The starting design is a nanobody, a single antibody domain of 122 residues, modelled against a DUF2190 family protein from Chitinophaga. It sits with all three of its binding loops (CDR1, CDR2 and CDR3) on a patch of target loops and strands.

Target sequence: MNTLINKGKSIEVTAPSGGYTSGQPVLVGSLVGVSVNKYSQGDTAVIWLCGTHSLPKAAEAWNAGDKLYWDDTNKVFTKTATSNTFAGYAGAASLNTATTGTVILRQ

Starting design: QVQLQESGGGSVQAGGSLTLSCAASGYTSSLFASGWFRQAPGKENEGVAAIWKFSGTTTYADSVKGRFTISRDNAKDTVYLRMNSLKPEDTAIYYCASFRGGDFSNPENAYWGQGTQVTVSS

Computed backbone of the complex, before any changes:
């Protein structure tokens, strides 16, 4: 019982130069989350590591249940694993023309 | 905050060309994609073209493929829609949009221009 700190649903980081906007995807090492609020540089930002979100999507079609990876270079979620960080799964199908898609963050 | 300013709309005869511009200002560094949408009188808003900022990938509605070209000048934070072989069916108010990640119900995640009228006469 004395080993539990919290449910592991979030992590705190110091917001970088330029800050964060609410819902912005954030890469913390190998963790992919979303900023829970707007933060200025130097703020202690809470990064949410779970949940289902509408997030930036690469120009590719998704099917529900596809594995998704965060592309920190192109700032989108993608089915392409190479050089990207596993983040979770597609929660719904979407067309290659959609700019956002449903992402279930589950790592 | 991001401000979008469209320009380049107007009237043209069928078969003519127009180029629309959408200049972004403010905090544009977190935007990942831009697009053009149009709304004709009595019709639903329709996506026309999109461009992904970092990969440069483009997509088009079937109705405009081969006639319209979307492009981006990253140094100017400006998106262009080159419209060739215009048809009367292309008559609409054209809106540019730019997207930041996160929930679309949050106004900080999607920004829209005021719109520019394009009228194509037969």
């Amino acid at each position: 019982m004395n080993t539990l700190i919290n449910k592991g649903k979030s992590i705190e980081v110091t917001a970088p130069s330029g800050g964060y906007t609410s819902g912005q995807p954030v890469l913390v090492g190998s963790l992919v989350g979303v900023s829970v609020n707007k933060y200025s540089q130097g703020d202690t930002a809470v990064i949410w590591l779970c949940g289902t979100h509408s997030l930036p999507k690469a120009a590719e079609a998704w099917n529900a249940g596809d594995k998704l990876y965060w592309d920190d270079t192109n700032k989108v979620f993608t089915k392409t694993a190479t050089s990207n960080t596993f983040a979770g799964y597609a929660g719904a199908a979407s067309l290659n023309t959609a700019t956002t898609g449903t992402v279930i963050l589950r790592q | 905050q991001v401000q979008l300013q469209e320009s380049g709309g107007g009237s043209v005869q069928a078969g003519g060309s127009l180029t629309l511009s959408c200049a972004a200002s403010g905090y544009t560094s977190s935007l990942f994609a831009s697009g053009w949408f149009r709304q004709a009188p009595g019709k639903e808003n329709e996506g026309v073209a999109a461009i992904w900022k970092f990969s440069g990938t483009t997509t088009y509605a079937d109705s405009v493929k081969g006639r319209f070209t979307i492009s981006r000048d990253n140094a100017k934070d400006t998106v262009y829609l080159r419209m060739n072989s215009l048809k009367p069916e292309d008559t609409a108010i054209y809106y540019c949009a730019s997207f930041r990640g996160g929930d679309f119900s949050n106004p900080e995640n999607a920004y829209w221009g005021q719109g520019t009228q394009v009228t194509v006469s037969s």

Residues are numbered sequentially along each chain, without an antibody numbering scheme. Every structure and every shift in binding described here comes from computation, not from experiment.

In the binder's CDR1, Y27 hydrogen bonds to the backbone of target G18, F32 lies against target P56, V76 and T99, and A33 also meets T99. In CDR2, W52 hydrogen bonds to the backbone of target K57 and covers A58, A59, A98 and T99. Nearby, binder F54 rests on target N74 and K75, while binder T57 and T59 touch target A59 and T97, respectively. CDR3 sets F99 against target T99, R100 against target T21, and F104 against target T100. Each trial mutates the best design so far, called the parent, and is judged against it.

The first trial, R100H, replaces the binder arginine that leans on target T21. The result is a predicted gain, and the variant becomes the parent. H100 makes no lasting contact, but the pose shifts: binder Y27 now meets target T21, while binder W52 and F104 leave target A98 and T100, respectively. The benefit may come from this reseating once the long, charged side chain is gone.

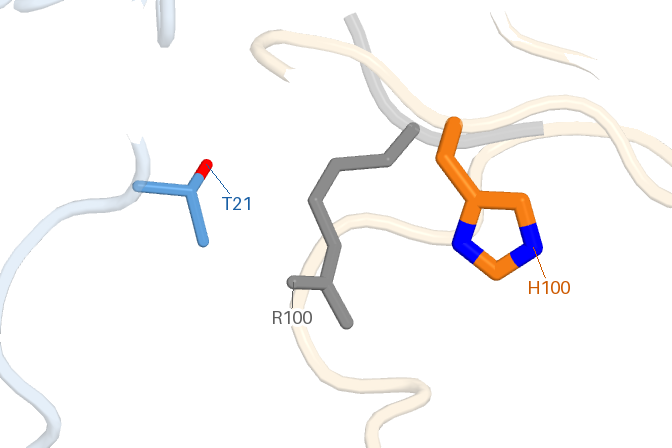
R100H beside target T21, with the old side chain in gray, the new one in orange and target residues in blue. Here and below, any dashes link polar atoms that lie close in one sampled model; only those that persist from model to model count as bonds in the text.

Next, W52R/G56D changes the binder tryptophan that spans target K57, A58, A59 and T99, along with a glycine that has no steady partner. The variant is predicted to bind far more weakly and is set aside. It has no reliable pose to inspect. Arginine may be a poor substitute for a broad ring over small, mostly nonpolar side chains, though replacing a flexible glycine with aspartate could also contribute.

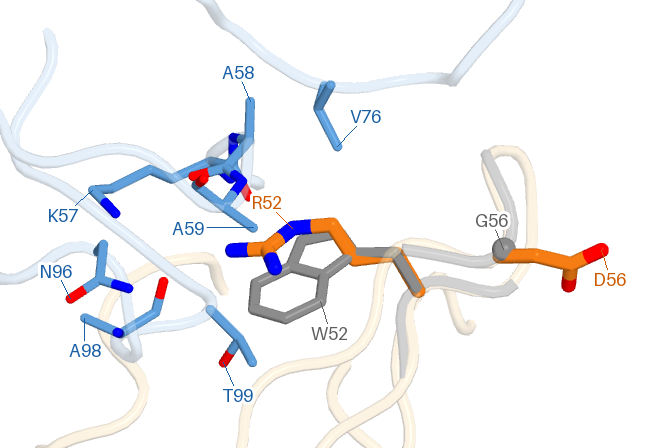
W52R/G56D laid onto the parent's pose, near target K57, A58, A59 and T99.

S55Q/F104Y alters binder S55, which in the parent touches target N74, and binder F104, which now lies on target G23. The modelled interaction gets much weaker, so the parent stays. The nanobody cannot be placed with confidence. Both side chains grow and might crowd the interface, but their effects cannot be separated.

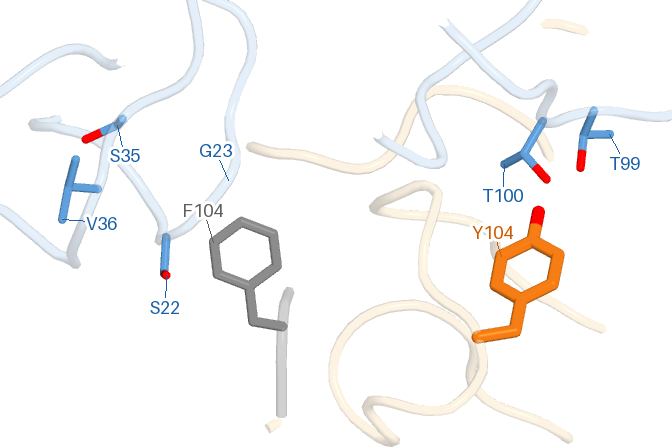
F104Y overlaid on the parent's pose, with target S22, G23, T99 and T100.

In F54Y/G101L, the binder ring on target N74 and K75 acquires a hydroxyl, and a glycine that only grazes target T21 and P56 becomes leucine. This variant is expected to be a stronger binder, and both mutations are carried forward. Y54 keeps the same partners, while L101 settles against target P25, P56 and K75. Proline rings and the hydrocarbon stem of lysine suit a leucine, which makes the added packing a plausible explanation, although neither mutation is tested alone.

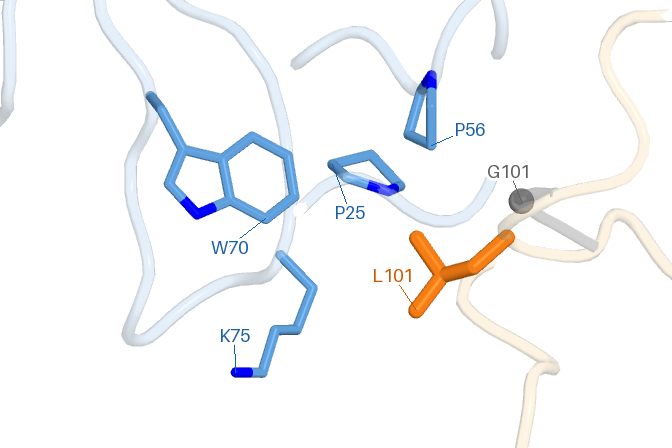
G101L among target P25, P56, W70 and K75.

F99N exchanges the binder phenylalanine on target T99 for a small amide. It brings a large predicted loss and is not kept. No dependable pose emerges. In this parent, the ring may be needed to cover the threonine or to support the shape of CDR3.

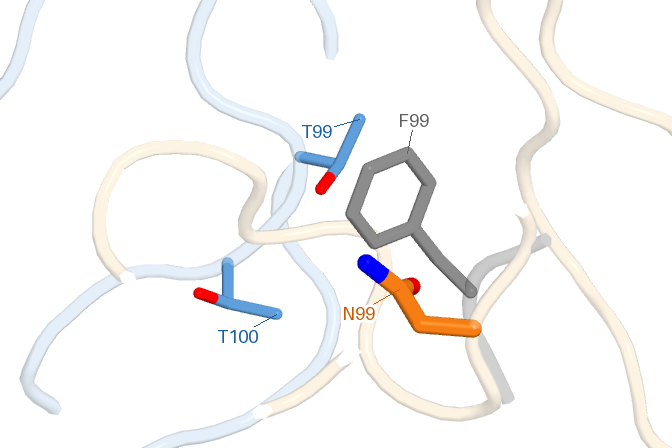
F99N laid onto the parent's pose, next to target T99 and T100.

Y27T/G102T replaces binder Y27, resting on target T21, and binder G102, which skims the target from T21 to P25. The variant is expected to be a much weaker binder, and the parent is retained. T27 has no steady contact, and T102 only brushes target S22 and G23. Glycine may let CDR3 lie close along this stretch in a way that a branched side chain cannot, but the shortened residue at position 27 could share the blame.

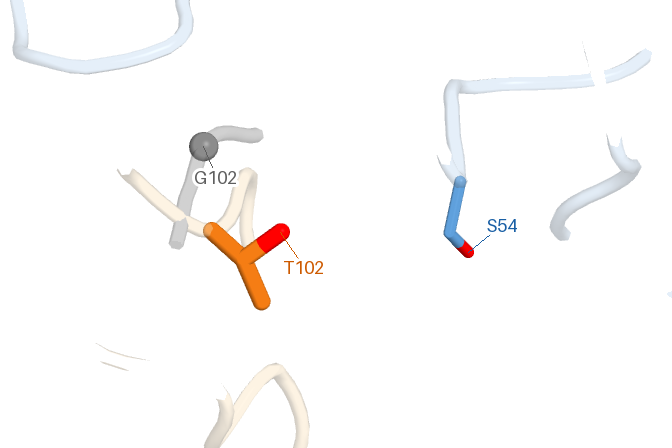
G102T near target S54, with the parent laid onto the variant's pose.

S55D places a carboxylate where the binder serine touches target N74. The modelled interaction becomes far weaker, and the mutation is dropped. Without a trustworthy pose the cause is uncertain, but partly burying a charge would be costly. Since the earlier variant containing S55Q also fares badly, the position may simply have little room beyond a serine.

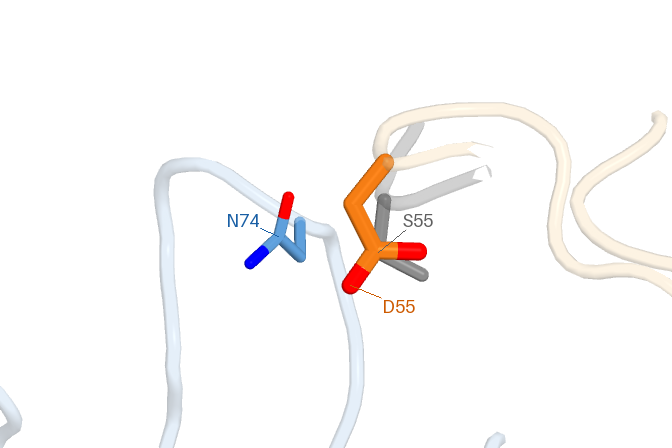
S55D beside target N74.

F32Y adds a hydroxyl to the binder ring that lies on target P56 and T99. The variant is predicted to bind more tightly and takes over as parent. Y32 keeps both contacts and adds a hydrogen bond to the backbone of target T99, while binder Y27 comes away from target T21. The likely advantage is that tyrosine reaches a polar main-chain group without giving up the fit of the six-membered ring.

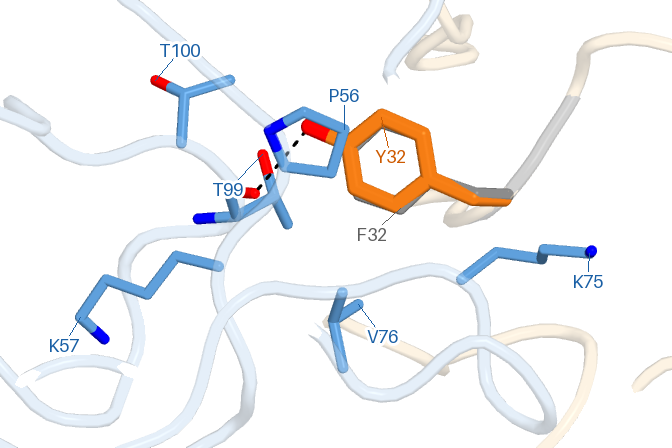
F32Y with target P56, V76, T99 and T100.

F99N is then tried in the parent carrying Y32, where binder F99 still rests on target T99. Again there is a large predicted loss, and the parent is unchanged. The pose is once more unresolved, suggesting that the extra hydrogen bond from CDR1 does not make up for removing this ring.

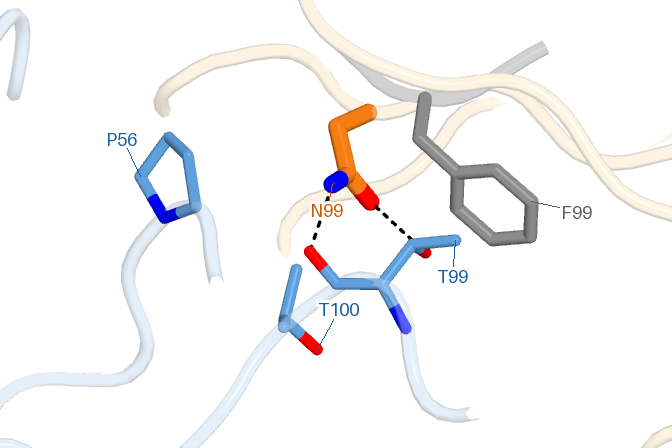
F99N near target P56, T99 and T100.

Y27P/F99N/F104V changes three aromatic residues of the binder: Y27, now without a steady contact, F99 on target T99, and F104 on target S22 and G23. The modelled interaction gets stronger, and all three mutations pass into the parent. N99 hydrogen bonds to target T99, whereas neither P27 nor V104 holds a contact. A mutation that is twice damaging alone is thus accepted in company. Perhaps a smaller residue at 104 lets CDR3 settle so that the amide finds its partner, or proline reshapes CDR1, but the gain can be assigned only to the combination.

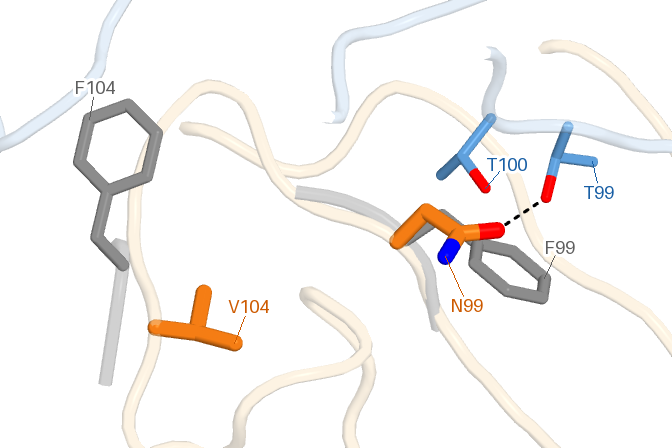
F99N/F104V by target T99 and T100, with the parent laid onto the variant's pose.

Y32W enlarges the binder ring that touches target P56, V76 and T99 and hydrogen bonds to the T99 backbone. The variant is predicted to bind much more weakly, so tyrosine stays. W32 retains the hydrogen bond and the contact with target P56, but trades packing on V76 and T99 for T100. Binder L101 also picks up target Q24. The bulkier ring probably fits the site less well, even with the hydrogen bond intact.

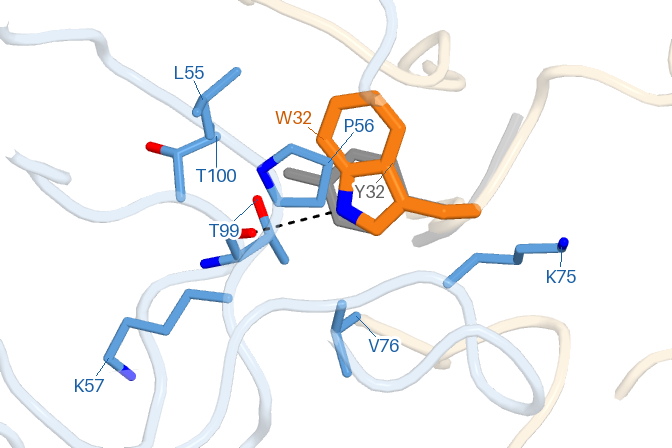
Y32W among target P56, V76, T99 and T100.

Y32R/L101F replaces the same tyrosine together with binder L101, which lies against target P25, P56 and K75 and hydrogen bonds through its backbone to target T21. A large predicted loss follows, and neither mutation is kept. No convincing placement is found. A flexible, charged arginine may suit the tyrosine's site poorly, and phenylalanine may be too rigid or bulky for the leucine's.

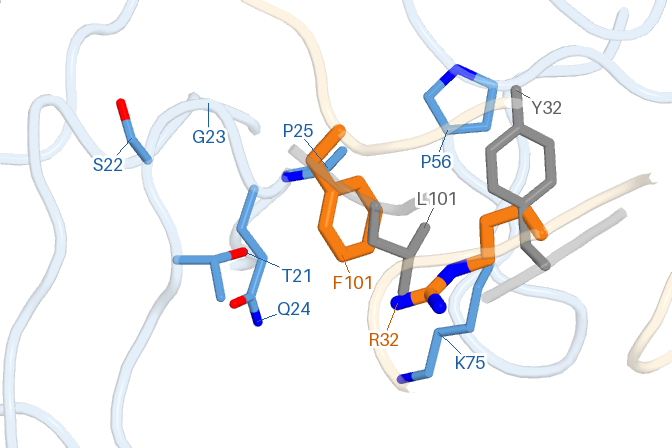
Y32R/L101F with target T21, P25, P56 and K75.

Y32H/N99V alters both binder residues that hydrogen bond to target T99. This variant is expected to be a far weaker binder and is discarded. H32 preserves the backbone bond and the packing on target P56 and T99, but loses V76. V99, whose side chain cannot hydrogen bond, only grazes target T99 and T100. Elsewhere, binder W52 gains target T97 and binder L101 loses target K75. The thinner packing, the missing amide or both could account for the loss.

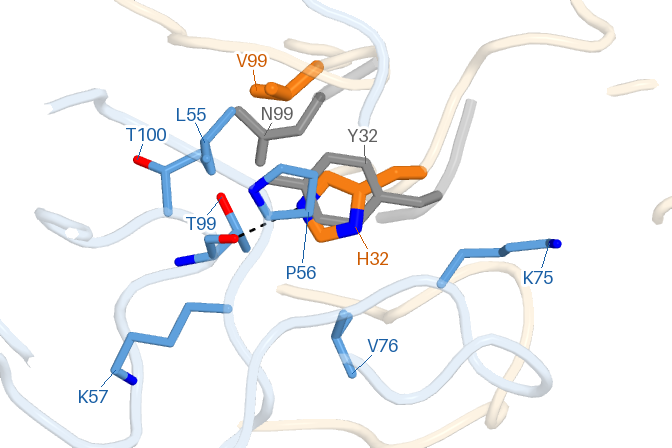
Y32H/N99V near target P56, K75, V76, T99 and T100.

A50S/W52L/Y54W changes three residues in the binder's CDR2. A50 lightly touches target T97 and T99, W52 bonds to the target K57 backbone while covering A58, A59, A98 and T99, and Y54 rests on target N74 and K75. The modelled interaction gets far weaker, leaving the parent in place. There is no reliable pose. Leucine lacks both the breadth of tryptophan and its ring NH, a plausible cause, though the other two mutations may matter as well.

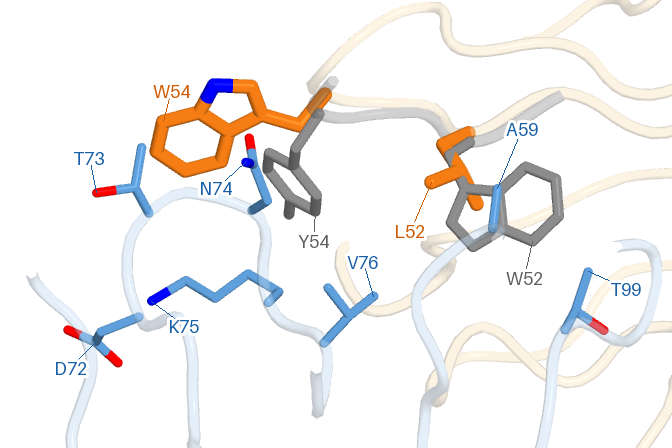
W52L/Y54W overlaid on the parent's pose, with target A59, N74, K75 and T99.

W52I changes only that tryptophan, with its bond to target K57 and its hold on the surrounding alanines and T99. The variant is predicted to bind far more weakly and is not adopted. It too cannot be placed with confidence, but here the loss belongs to one position. Together with the arginine and leucine variants, it suggests that this site needs a flat surface and a hydrogen bond donor in the arrangement tryptophan supplies.

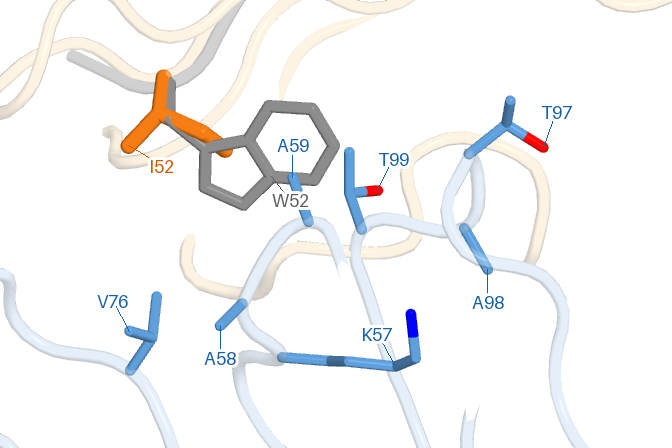
W52I laid onto the parent's pose, among target K57, A58, A59, A98 and T99.

A33T puts a branched side chain in place of the binder alanine against target T99. The outcome is a large predicted loss, and alanine is retained. T33 still touches T99, but its neighbour Y32 loses both its packing and its hydrogen bond there. Binder W52 trades packing on target A98 for K57, binder D103 forms a backbone-to-backbone hydrogen bond with target G23, and binder V104 reaches target T100. The added bulk seems to displace the tyrosine from its partner, and the new contacts apparently do not compensate.

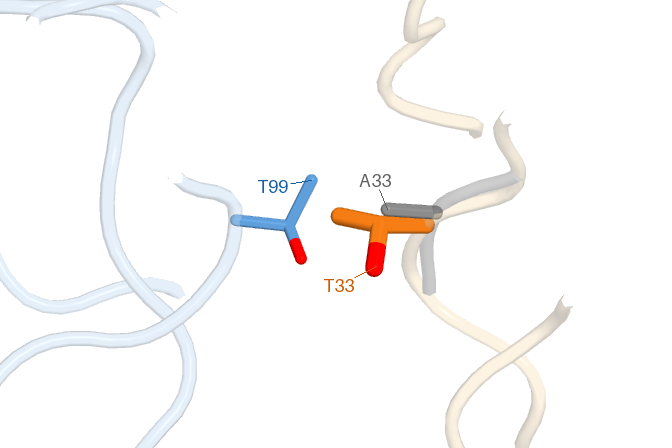
A33T against target T99.

The best design overall is therefore the one produced by the tenth trial, carrying Y27P/F32Y/F54Y/F99N/R100H/G101L/F104V. It is predicted to bind far more tightly than the starting design, and its interface is modelled with confidence.

Final design: QVQLQESGGGSVQAGGSLTLSCAASGPTSSLYASGWFRQAPGKENEGVAAIWKYSGTTTYADSVKGRFTISRDNAKDTVYLRMNSLKPEDTAIYYCASNHLGDVSNPENAYWGQGTQVTVSS

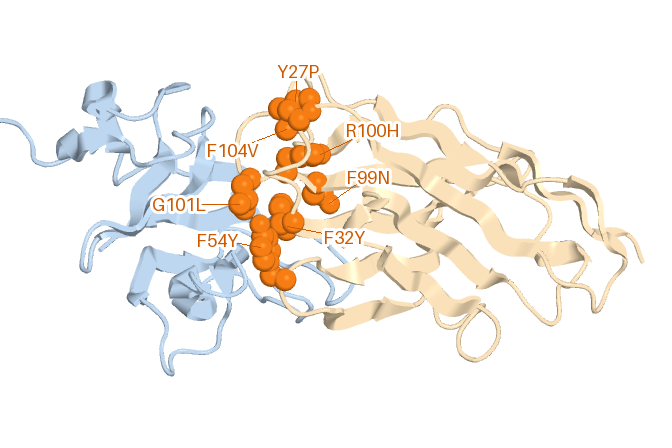
The whole final complex, with the target in pale blue, the binder in pale orange and the side chains that differ from the start as orange spheres.

The predictions favor a binder gathered around target T99 and the stretch from P56 to A59. Binder position 52 calls for tryptophan, which covers the target's alanines and bonds to its K57 backbone. Position 32 does best with tyrosine, which packs against target P56, V76 and T99 and bonds to the T99 backbone, with a small alanine beside it at 33. Leucine at binder position 101 suits target P25, P56 and K75, and either tyrosine or phenylalanine at 54 can lie on target N74 and K75. Binder T57 and T59 keep their contacts with target A59 and T97, and the backbone of binder D103 pairs with that of target S22. Asparagine at binder position 99 offers another hydrogen bond to target T99, but is favored only alongside P27 and V104, while histidine is preferred to arginine at 100 despite making no steady contact.

The changes to avoid in the binder, on these predictions, are replacing W52, enlarging the ring at 32, adding bulk at 33, placing aspartate at 55 and making F99N alone. Its glycines at 56 and 102 are also safer left in place, though that evidence comes only from paired mutations.